The target is a DUF7683 domain-containing protein from Vibrio.

Target sequence: MKIVIEKFDKQTELLVSELAIEQEHLDGIAQVLGLKEDDIQFLTSGAGGFDISDAQALDIEKLIDKYFYDPEYDYQLGTAD

Starting antibody Fv, numbered sequentially along each chain: VH: EVQLLESGGDLIQPGGSLRLSCAASGVTISSYRFSWVRQAPGKGLEWVSIIKANGRTFYADSVKGRFTISRDNSKNTLYLQMHSLRAEDTAVYYCARNYGRFSIDVWGKGTTVTVSS VL: DIVMTQSPSFLSASVGDRVTITCRASQGINKRLAWYQQKPGKAPKLLIQAASILASGVPSRFSGSGSGTEFTLTISSLQPEDFATYYCQQSFNSLHTFGQGTKVEIK

Predicted complex (target, then binder):
């Protein structure tokens, strides 16, 4: 089970792409999103998905040292196989 | 603990306007999606509107152009502004927090809107 | 809009029965489906999220399954407190539509 940042088209609401997140960043991303240990367990079970706000996306970029945010899209923290 | 408390339900004539409020505690409302869901007497649940964490809003076709969902982050309060009310808008209105894959894990107790001549 | 259709609309059952309710989506929704229980005069309660994950505090006799367009809620041994109306809801898109409901009544 991989943790990913999911990118969605704002109009169609379909998934456009996924950005894989290194395990070392998960705790920091969880702090940005305000997620507790139960939320992390929920996420890793495959049931979880959490909206990422514009401000949170910018904070995550700084944390992972990678630019992915585009205001023309919506983002969620989720999982992939 | 997240708690939601709706208010502003009333008896009103067709064509009238009404604003519902949803006071939130235990949560920062700008961090999650929030929904309004209604239930007409003796009927099923009907999704009405949603505001996403980024502020984007969506509406059921039956209320588009008449209802506006909004939030005031400084008061940690959501609103549903209703205009051009019709008899079919008569319902209990629930405020709801969407969580995870956006199922509703917290419901308010509801506020009753009755539209009658 | 994604139309959610529940079956049956009414179900008559006895305590101890195995109860199955289905929900069909008009298009694929992956596992973006929730089940709710509602008793008269009360707000709904979340039972199942992400098609199959029990919400906190929900008894293990409740289970959910499915992906794509076909979903089921199962109560393995119906208890007196389970007589209620059950709703499915999709959250695949932003128009979080509900099914029409299934009322489970005492036989």
């Amino acid at each position: 089970m991989k943790i990913v940042i999911e990118k969605f088209d704002k109009q169609t609401e379909l998934l456009v792409s996924e950005l894989a997140i290194e395990q070392e960043h998960l705790d920091g991303i969880a702090q940005v999103l305000g997620l507790k240990e139960d939320d992390i367990q929920f996420l890793t079970s495959g049931a979880g998905g959490f909206d990422i706000s514009d401000a949170q996306a910018l904070d995550i970029e700084k944390l992972i040292d990678k630019y992915f945010y585009d205001p023309e899209y919506d983002y969620q923290l989720g999982t992939a196989d | 603990e997240v708690q939601l408390l709706e208010s502003g339900g009333d008896l009103i004539q067709p064509g009238g306007s009404l604003r519902l409020s949803c006071a939130a505690s235990g949560v920062t409302i700008s961090s999650y999606r929030f929904s309004w869901v209604r239930q007409a007497p003796g009927k099923g649940l009907e999704w009405v509107s949603i505001i996403k964490a980024n502020g984007r809003t969506f509406y059921a076709d039956s209320v588009k152009g008449r209802f506006t969902i909004s939030r005031d982050n400084s008061k940690n309060t959501l609103y549903l502004q209703m205009h051009s009310l019709r008899a079919e808008d008569t319902a209990v209105y629930y405020c709801a927090r969407n969580y995870g894959r956006f199922s509703i894990d917290v419901w308010g107790k509801g506020t009753t809107v009755t539209v009658s001549s | 809009d994604i139309v959610m259709t529940q079956s049956p609309s009414f179900l008559s059952a006895s305590v101890g029965d195995r109860v199955t309710i289905t929900c069909r989506a008009s298009q694929g929704i992956n596992k973006r489906l929730a089940w709710y229980q509602q008793k008269p005069g009360k707000a709904p309660k979340l039972l199942i999220q992400a098609a199959s994950i029990l919400a906190s505090g929900v008894p293990s006799r409740f289970s959910g399954s499915g992906s794509g367009t076909e979903f089921t809620l199962t109560i393995s041994s119906l208890q007196p407190e389970d007589f209620a109306t059950y709703y499915c809801q999709q959250s695949f898109n932003s128009l979080h539509t509900f099914g029409q409901g299934t009322k489970v009544e005492i036989k």

Every structure and outcome here comes from a computer prediction, and none has been measured in an assay.

## Mutant 1: heavy A53G + light N93V

This pair is predicted to stabilize the complex relative to the starting design. Heavy A53, in CDR-H2, only grazes target D51, whereas glycine hydrogen-bonds to it through the backbone, perhaps because the loop can settle closer. Light V93 turns a marginal contact with target E13 into real packing. Heavy Y32 also gains a hydrogen bond to target D39, while heavy R56 and R101 give up some contacts. Either swap could be responsible, and both enter the reference, the design that subsequent mutants are built on and compared with.

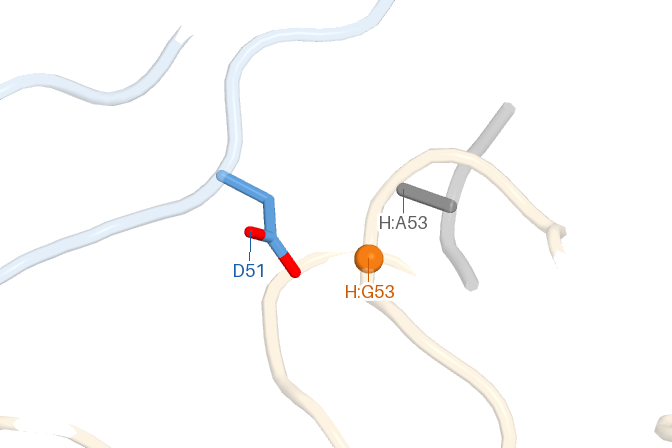
Heavy A53G beside target D51, with the old side chain gray, the new one orange and target residues blue. These views use one predicted model apiece and draw its polar contacts as dashes; only those that persist from model to model count as bonds in the text.

## Mutant 2: heavy Y32S + heavy Y99L

Computed binding goes down sharply, and the model cannot place the antibody reliably. In the reference, both tyrosines hydrogen-bond to target D39 and lie against target F50, and Y99 also covers target F42. Serine is probably too short to do this and leucine has no hydroxyl, so the pair likely strips the patch of polar and aromatic partners at once. Neither swap is kept.

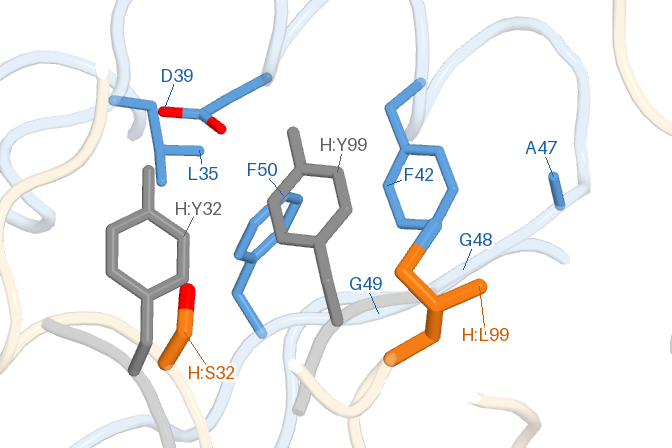
Heavy Y99L + Y32S near target D39, F42 and F50.

## Mutant 3: heavy Y99M + light S94E

The antibody is much less likely to bind, by the model, and has no dependable pose. Methionine cannot reproduce the hydrogen bond from heavy Y99 to target D39. Light S94, in CDR-L3, hydrogen-bonds to target E13 through both backbone and side chain, and a glutamate there would plausibly repel it. With two possible causes left unresolved, the reference stands.

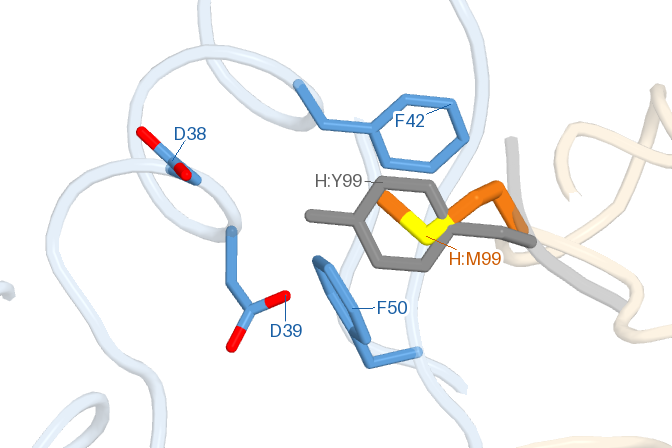
Heavy Y99M with target D38, D39, F42 and F50.

## Mutant 4: heavy S31R + heavy G100K

Predicted affinity is far lower, and the binding geometry becomes uncertain. Heavy S31 only brushes target L33, and heavy G100 sits lightly against target F42, A47 and G48. Both swaps bring long, charged side chains to largely nonpolar surroundings. Crowding at position 100 is a reasonable guess, though the arginine may contribute. Both are dropped.

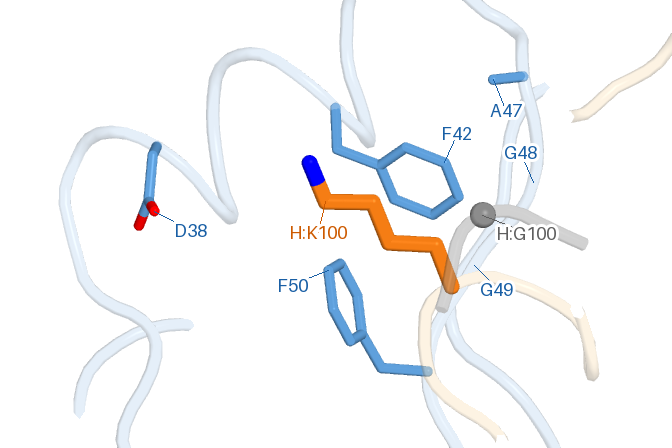
Heavy G100K near target F42 and the A47 to F50 loop.

## Mutant 5: heavy Y99F + heavy R101P

These CDR-H3 swaps are predicted to diminish binding, and no trustworthy pose emerges. Phenylalanine retains the ring of heavy Y99 but lacks the hydroxyl that reaches target D39. Heavy R101 forms a salt bridge with target E6 and hydrogen-bonds to the backbone of target A47 and G48. Proline removes that side chain along with a backbone NH, and restricts the loop. Either loss could matter, and the reference is unchanged.

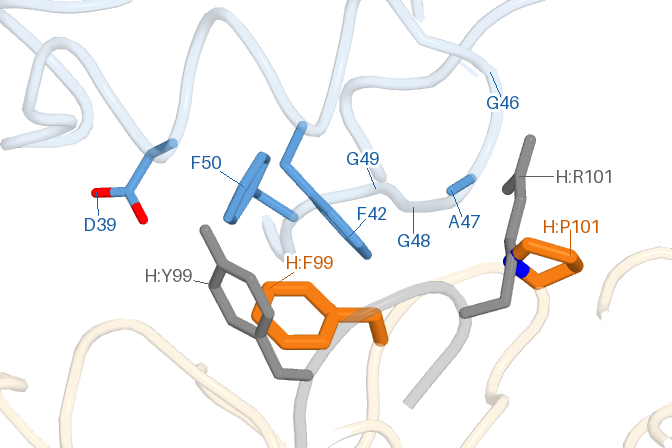
Heavy Y99F + R101P with target D39, F42 and G46 to F50.

## Mutant 6: heavy N54R + heavy Y99M

The model predicts a strongly destabilized complex and settles on no convincing arrangement. Heavy N54 hydrogen-bonds to target D74. Arginine might seem a good partner for that acid, but it is much longer, and neighboring heavy R56 already pairs with D74. Since Y99M also removes a hydrogen bond to target D39, the result says little about arginine alone. The pair is set aside.

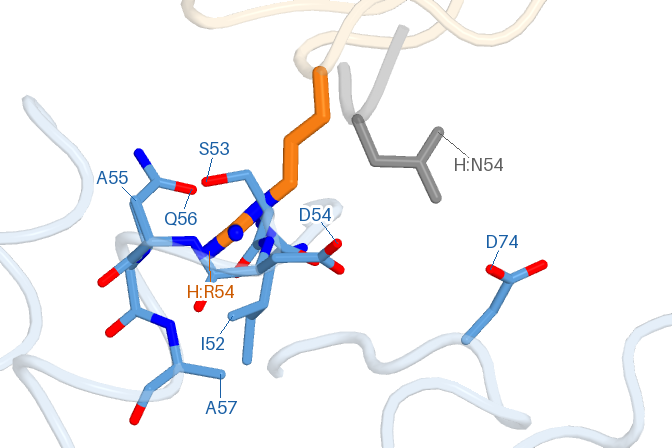
Heavy N54R laid onto the earlier design's pose, near target I52 to A57 and D74.

## Mutant 7: heavy F102L

With this single swap, computed binding falls steeply and the pose is no longer well defined. The ring of heavy F102, in CDR-H3, rests against target G49 and Q76. Leucine is also hydrophobic, but its branched shape may fit that spot poorly in this version of the loop. The reference retains phenylalanine.

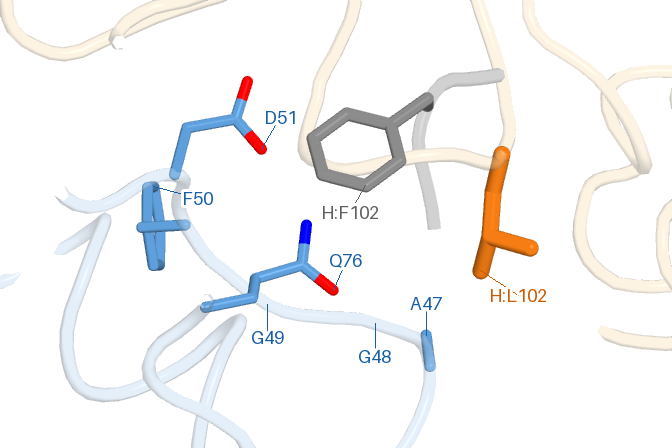
Heavy F102L beside target A47 to D51 and Q76.

## Mutant 8: heavy R33V

Predicted affinity is lower, and the model is unsure where the antibody sits. Heavy R33, in CDR-H1, lies along target D51 and forms a salt bridge with it. Valine has neither the reach nor the charge for this. As the only swap, it gives direct evidence that the model favors arginine here, probably for that ion pair, and R33 stays.

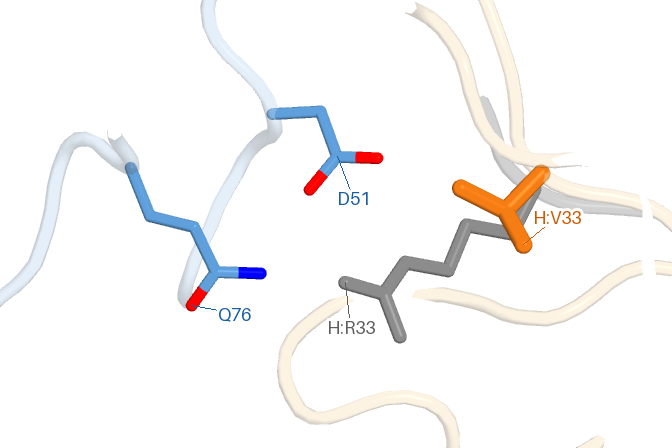
Heavy R33V with target D51 and Q76.

## Mutant 9: heavy S31I

This swap is predicted to boost binding. Where serine hardly meets target L33, isoleucine sits against target G34. A glycine leaves its backbone exposed, and a branched nonpolar side chain is a plausible cover for it. Heavy Y32 also adds packing against target D39, although the hydrogen bond from heavy N54 to target D74 and the contact from light Q49 to target A47 lapse. S31I joins the reference.

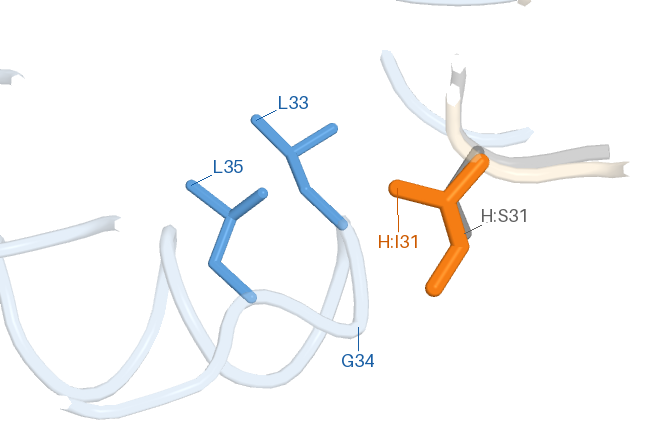
Heavy S31I beside target L33, G34 and L35.

## Mutant 10: heavy Y32H + heavy G53K

By the model, this mutant is less likely to bind. Heavy H32 makes no consistent contact, giving up the tyrosine's hold on target D39 and F50. Heavy K53 lies against target D51 and hydrogen-bonds to its backbone and to target Q56. However, heavy I31, N54 and F102 lose their packing with target G34, S53 and G49, respectively. The lysine's new contacts apparently do not make up for these losses, and neither swap goes forward.

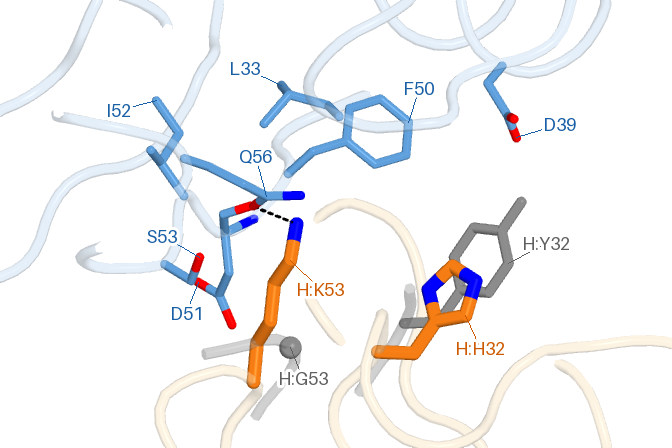
Heavy G53K + Y32H near target D39, F50, D51 and Q56.

## Mutant 11: heavy R101W

Computed binding is essentially unchanged. Tryptophan forfeits the salt bridge to target E6 but preserves the backbone hydrogen bond with target A47. It also hydrogen-bonds to the backbone of target G46 and A47 and lies over A47 and G48. This suggests that the E6 salt bridge is replaceable when the residue still engages the target's glycine-rich loop. With no clear gain, the reference remains as it is.

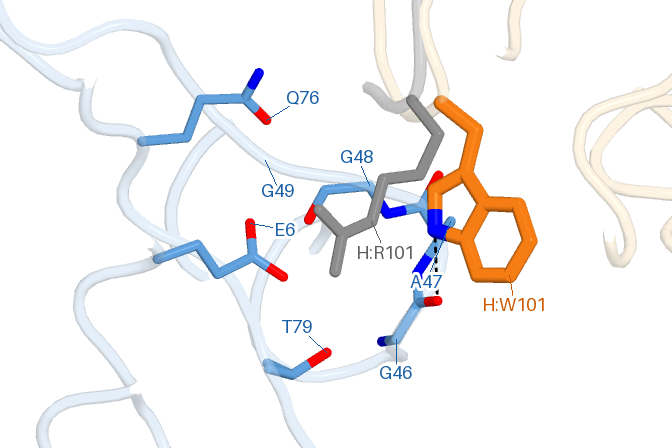
Heavy R101W with target E6, G46 to G49 and Q76.

## Mutant 12: heavy F102Y + light V93I

Predicted affinity stays about level. Heavy Y102 keeps the ring against target G49 and Q76 and adds hydrogen bonds to Q76 and to the backbone of target G49 and F50. Light I93 meets target E13 much as valine does. The extra bonds bring no evident benefit, possibly because they only repay the cost of taking polar groups out of water. Neither swap is adopted.

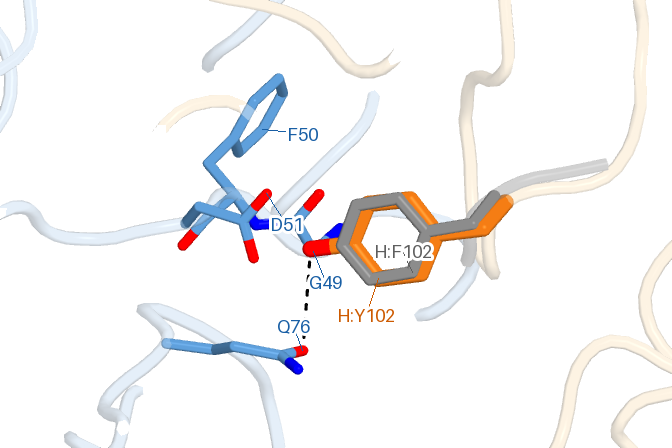
Heavy F102Y beside target G49, F50, D51 and Q76.

## Mutant 13: heavy Y32R + heavy Y99M

The pair is predicted to destabilize the complex. Heavy R32 forms a salt bridge with target D39 and lies against target F42 and F50. Heavy M99 touches target F42 and A47 but loses the tyrosine's contacts with D39 and F50. Elsewhere, heavy N54 gains contact with target D51, while heavy I31, R101 and F102 each lose an interaction. Arginine seems to take over part of the tyrosines' job at some cost to the surrounding fit, and the reference keeps both tyrosines.

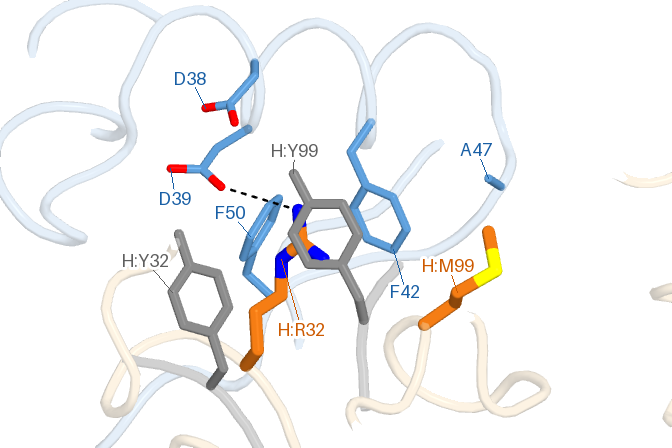
Heavy Y99M + Y32R with target D39, F42, A47 and F50.

## Mutant 14: heavy R101N + light L95P

Computed binding goes up. Heavy N101 hydrogen-bonds to the backbone of target A47 and does without the arginine's links to target E6 and G48. Light position 95 has no lasting target contact as leucine or proline, so any effect is probably through the shape of CDR-L3. Heavy F58 now meets target E13, while heavy R56 comes near the similarly charged target K10. These contacts do not clearly explain the gain. Both swaps pass into the reference.

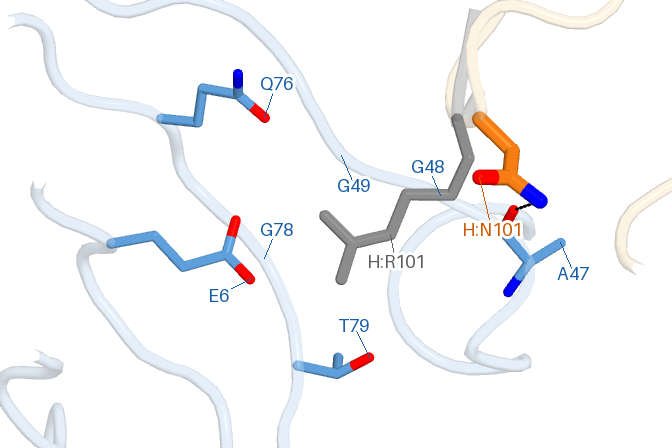
Heavy R101N near target E6, A47 to G49 and Q76.

## Mutant 15: heavy F102T + light H96L

This mutant is predicted to boost binding greatly. By now heavy F102 only skims target Q76, and threonine makes similarly faint contact with target F42, A47 and G48. Light position 96 does not engage the target before or after. The visible gain is at heavy N101, which now lies against target G49, pairs with its backbone and hydrogen-bonds to target Q76.

The swaps may let CDR-H3 reseat itself, though neither can be credited alone. Unlike the leucine of mutant 7, threonine arrives next to N101 and replaces a ring that is already doing little. The reference takes both swaps.

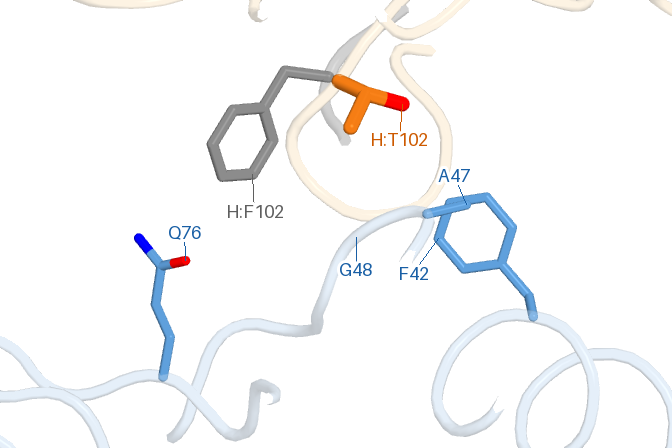
Heavy F102T with target F42, A47, G48 and Q76.

## Mutant 16: heavy F58K + heavy I104M

The antibody is more likely to bind, by the model. Heavy K58, in CDR-H2, keeps the phenylalanine's contact with target E13 and adds a hydrogen bond to the backbone of target K10. A long, positive side chain plausibly suits this loop, with its glutamate and accessible carbonyl. Heavy position 104 stays clear of the target as either residue, but an indirect contribution cannot be excluded. Both swaps are kept.

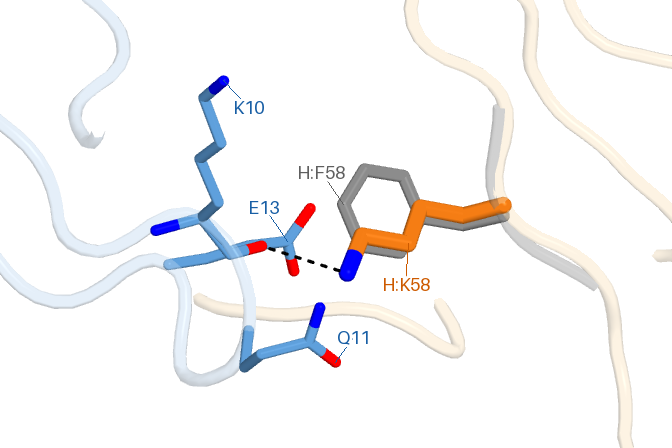
Heavy F58K beside target K10, Q11 and E13.

## What the predictions favor

Mutant 16 is the best design overall, with a confidently modelled interface and far higher predicted affinity than the start. It carries heavy S31I + A53G + F58K + R101N + F102T + I104M and light N93V + L95P + H96L.

Final sequence: VH: EVQLLESGGDLIQPGGSLRLSCAASGVTISIYRFSWVRQAPGKGLEWVSIIKGNGRTKYADSVKGRFTISRDNSKNTLYLQMHSLRAEDTAVYYCARNYGNTSMDVWGKGTTVTVSS VL: DIVMTQSPSFLSASVGDRVTITCRASQGINKRLAWYQQKPGKAPKLLIQAASILASGVPSRFSGSGSGTEFTLTISSLQPEDFATYYCQQSFVSPLTFGQGTKVEIK

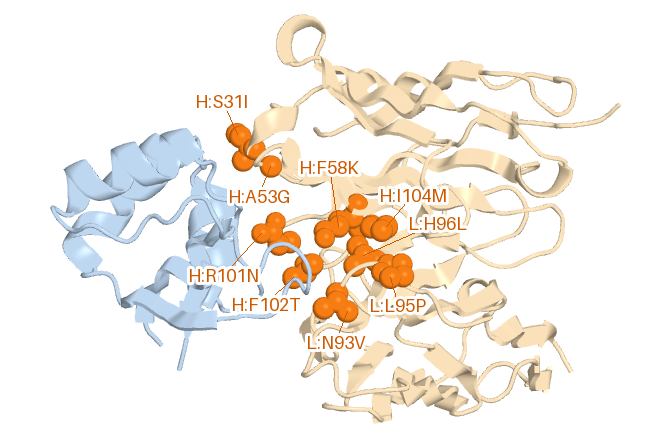
The final complex, with the target pale blue, the binder pale orange and side chains that differ from the start as orange spheres.

The predictions favor tyrosines at heavy 32 and 99, whose hydroxyls bond to target D39 while their rings cover target F50 and, for Y99, F42. Every mutant replacing either has lower computed binding, although each also carries a second swap. Single swaps support arginine at heavy 33, facing target D51, and isoleucine at heavy 31, over target G34.

The target's glycine-rich loop appears to want close backbone contact. In the final model, heavy G100 and N101 both pair with the backbone of target G49, and N101 also hydrogen-bonds to target D51 and Q76. Heavy T102 together with light L96 suits this arrangement. Nearby, heavy G53 offers its backbone to target D51.

The other acidic sites take positive charges and hydrogen-bond donors: heavy K52, heavy K58 and light S94 around target E13, and heavy N54 and R56 at target D74. Light I53 and F92 add nonpolar contact with target A47 and L14.

The model argues against losing the D51 salt bridge or the tyrosine pair, and against leucine at heavy 102 alongside R101. On the weaker evidence of paired swaps, it also disfavors an acid at light 94, lysine at heavy 53 or 100, arginine at heavy 31 or 54, and proline at heavy 101.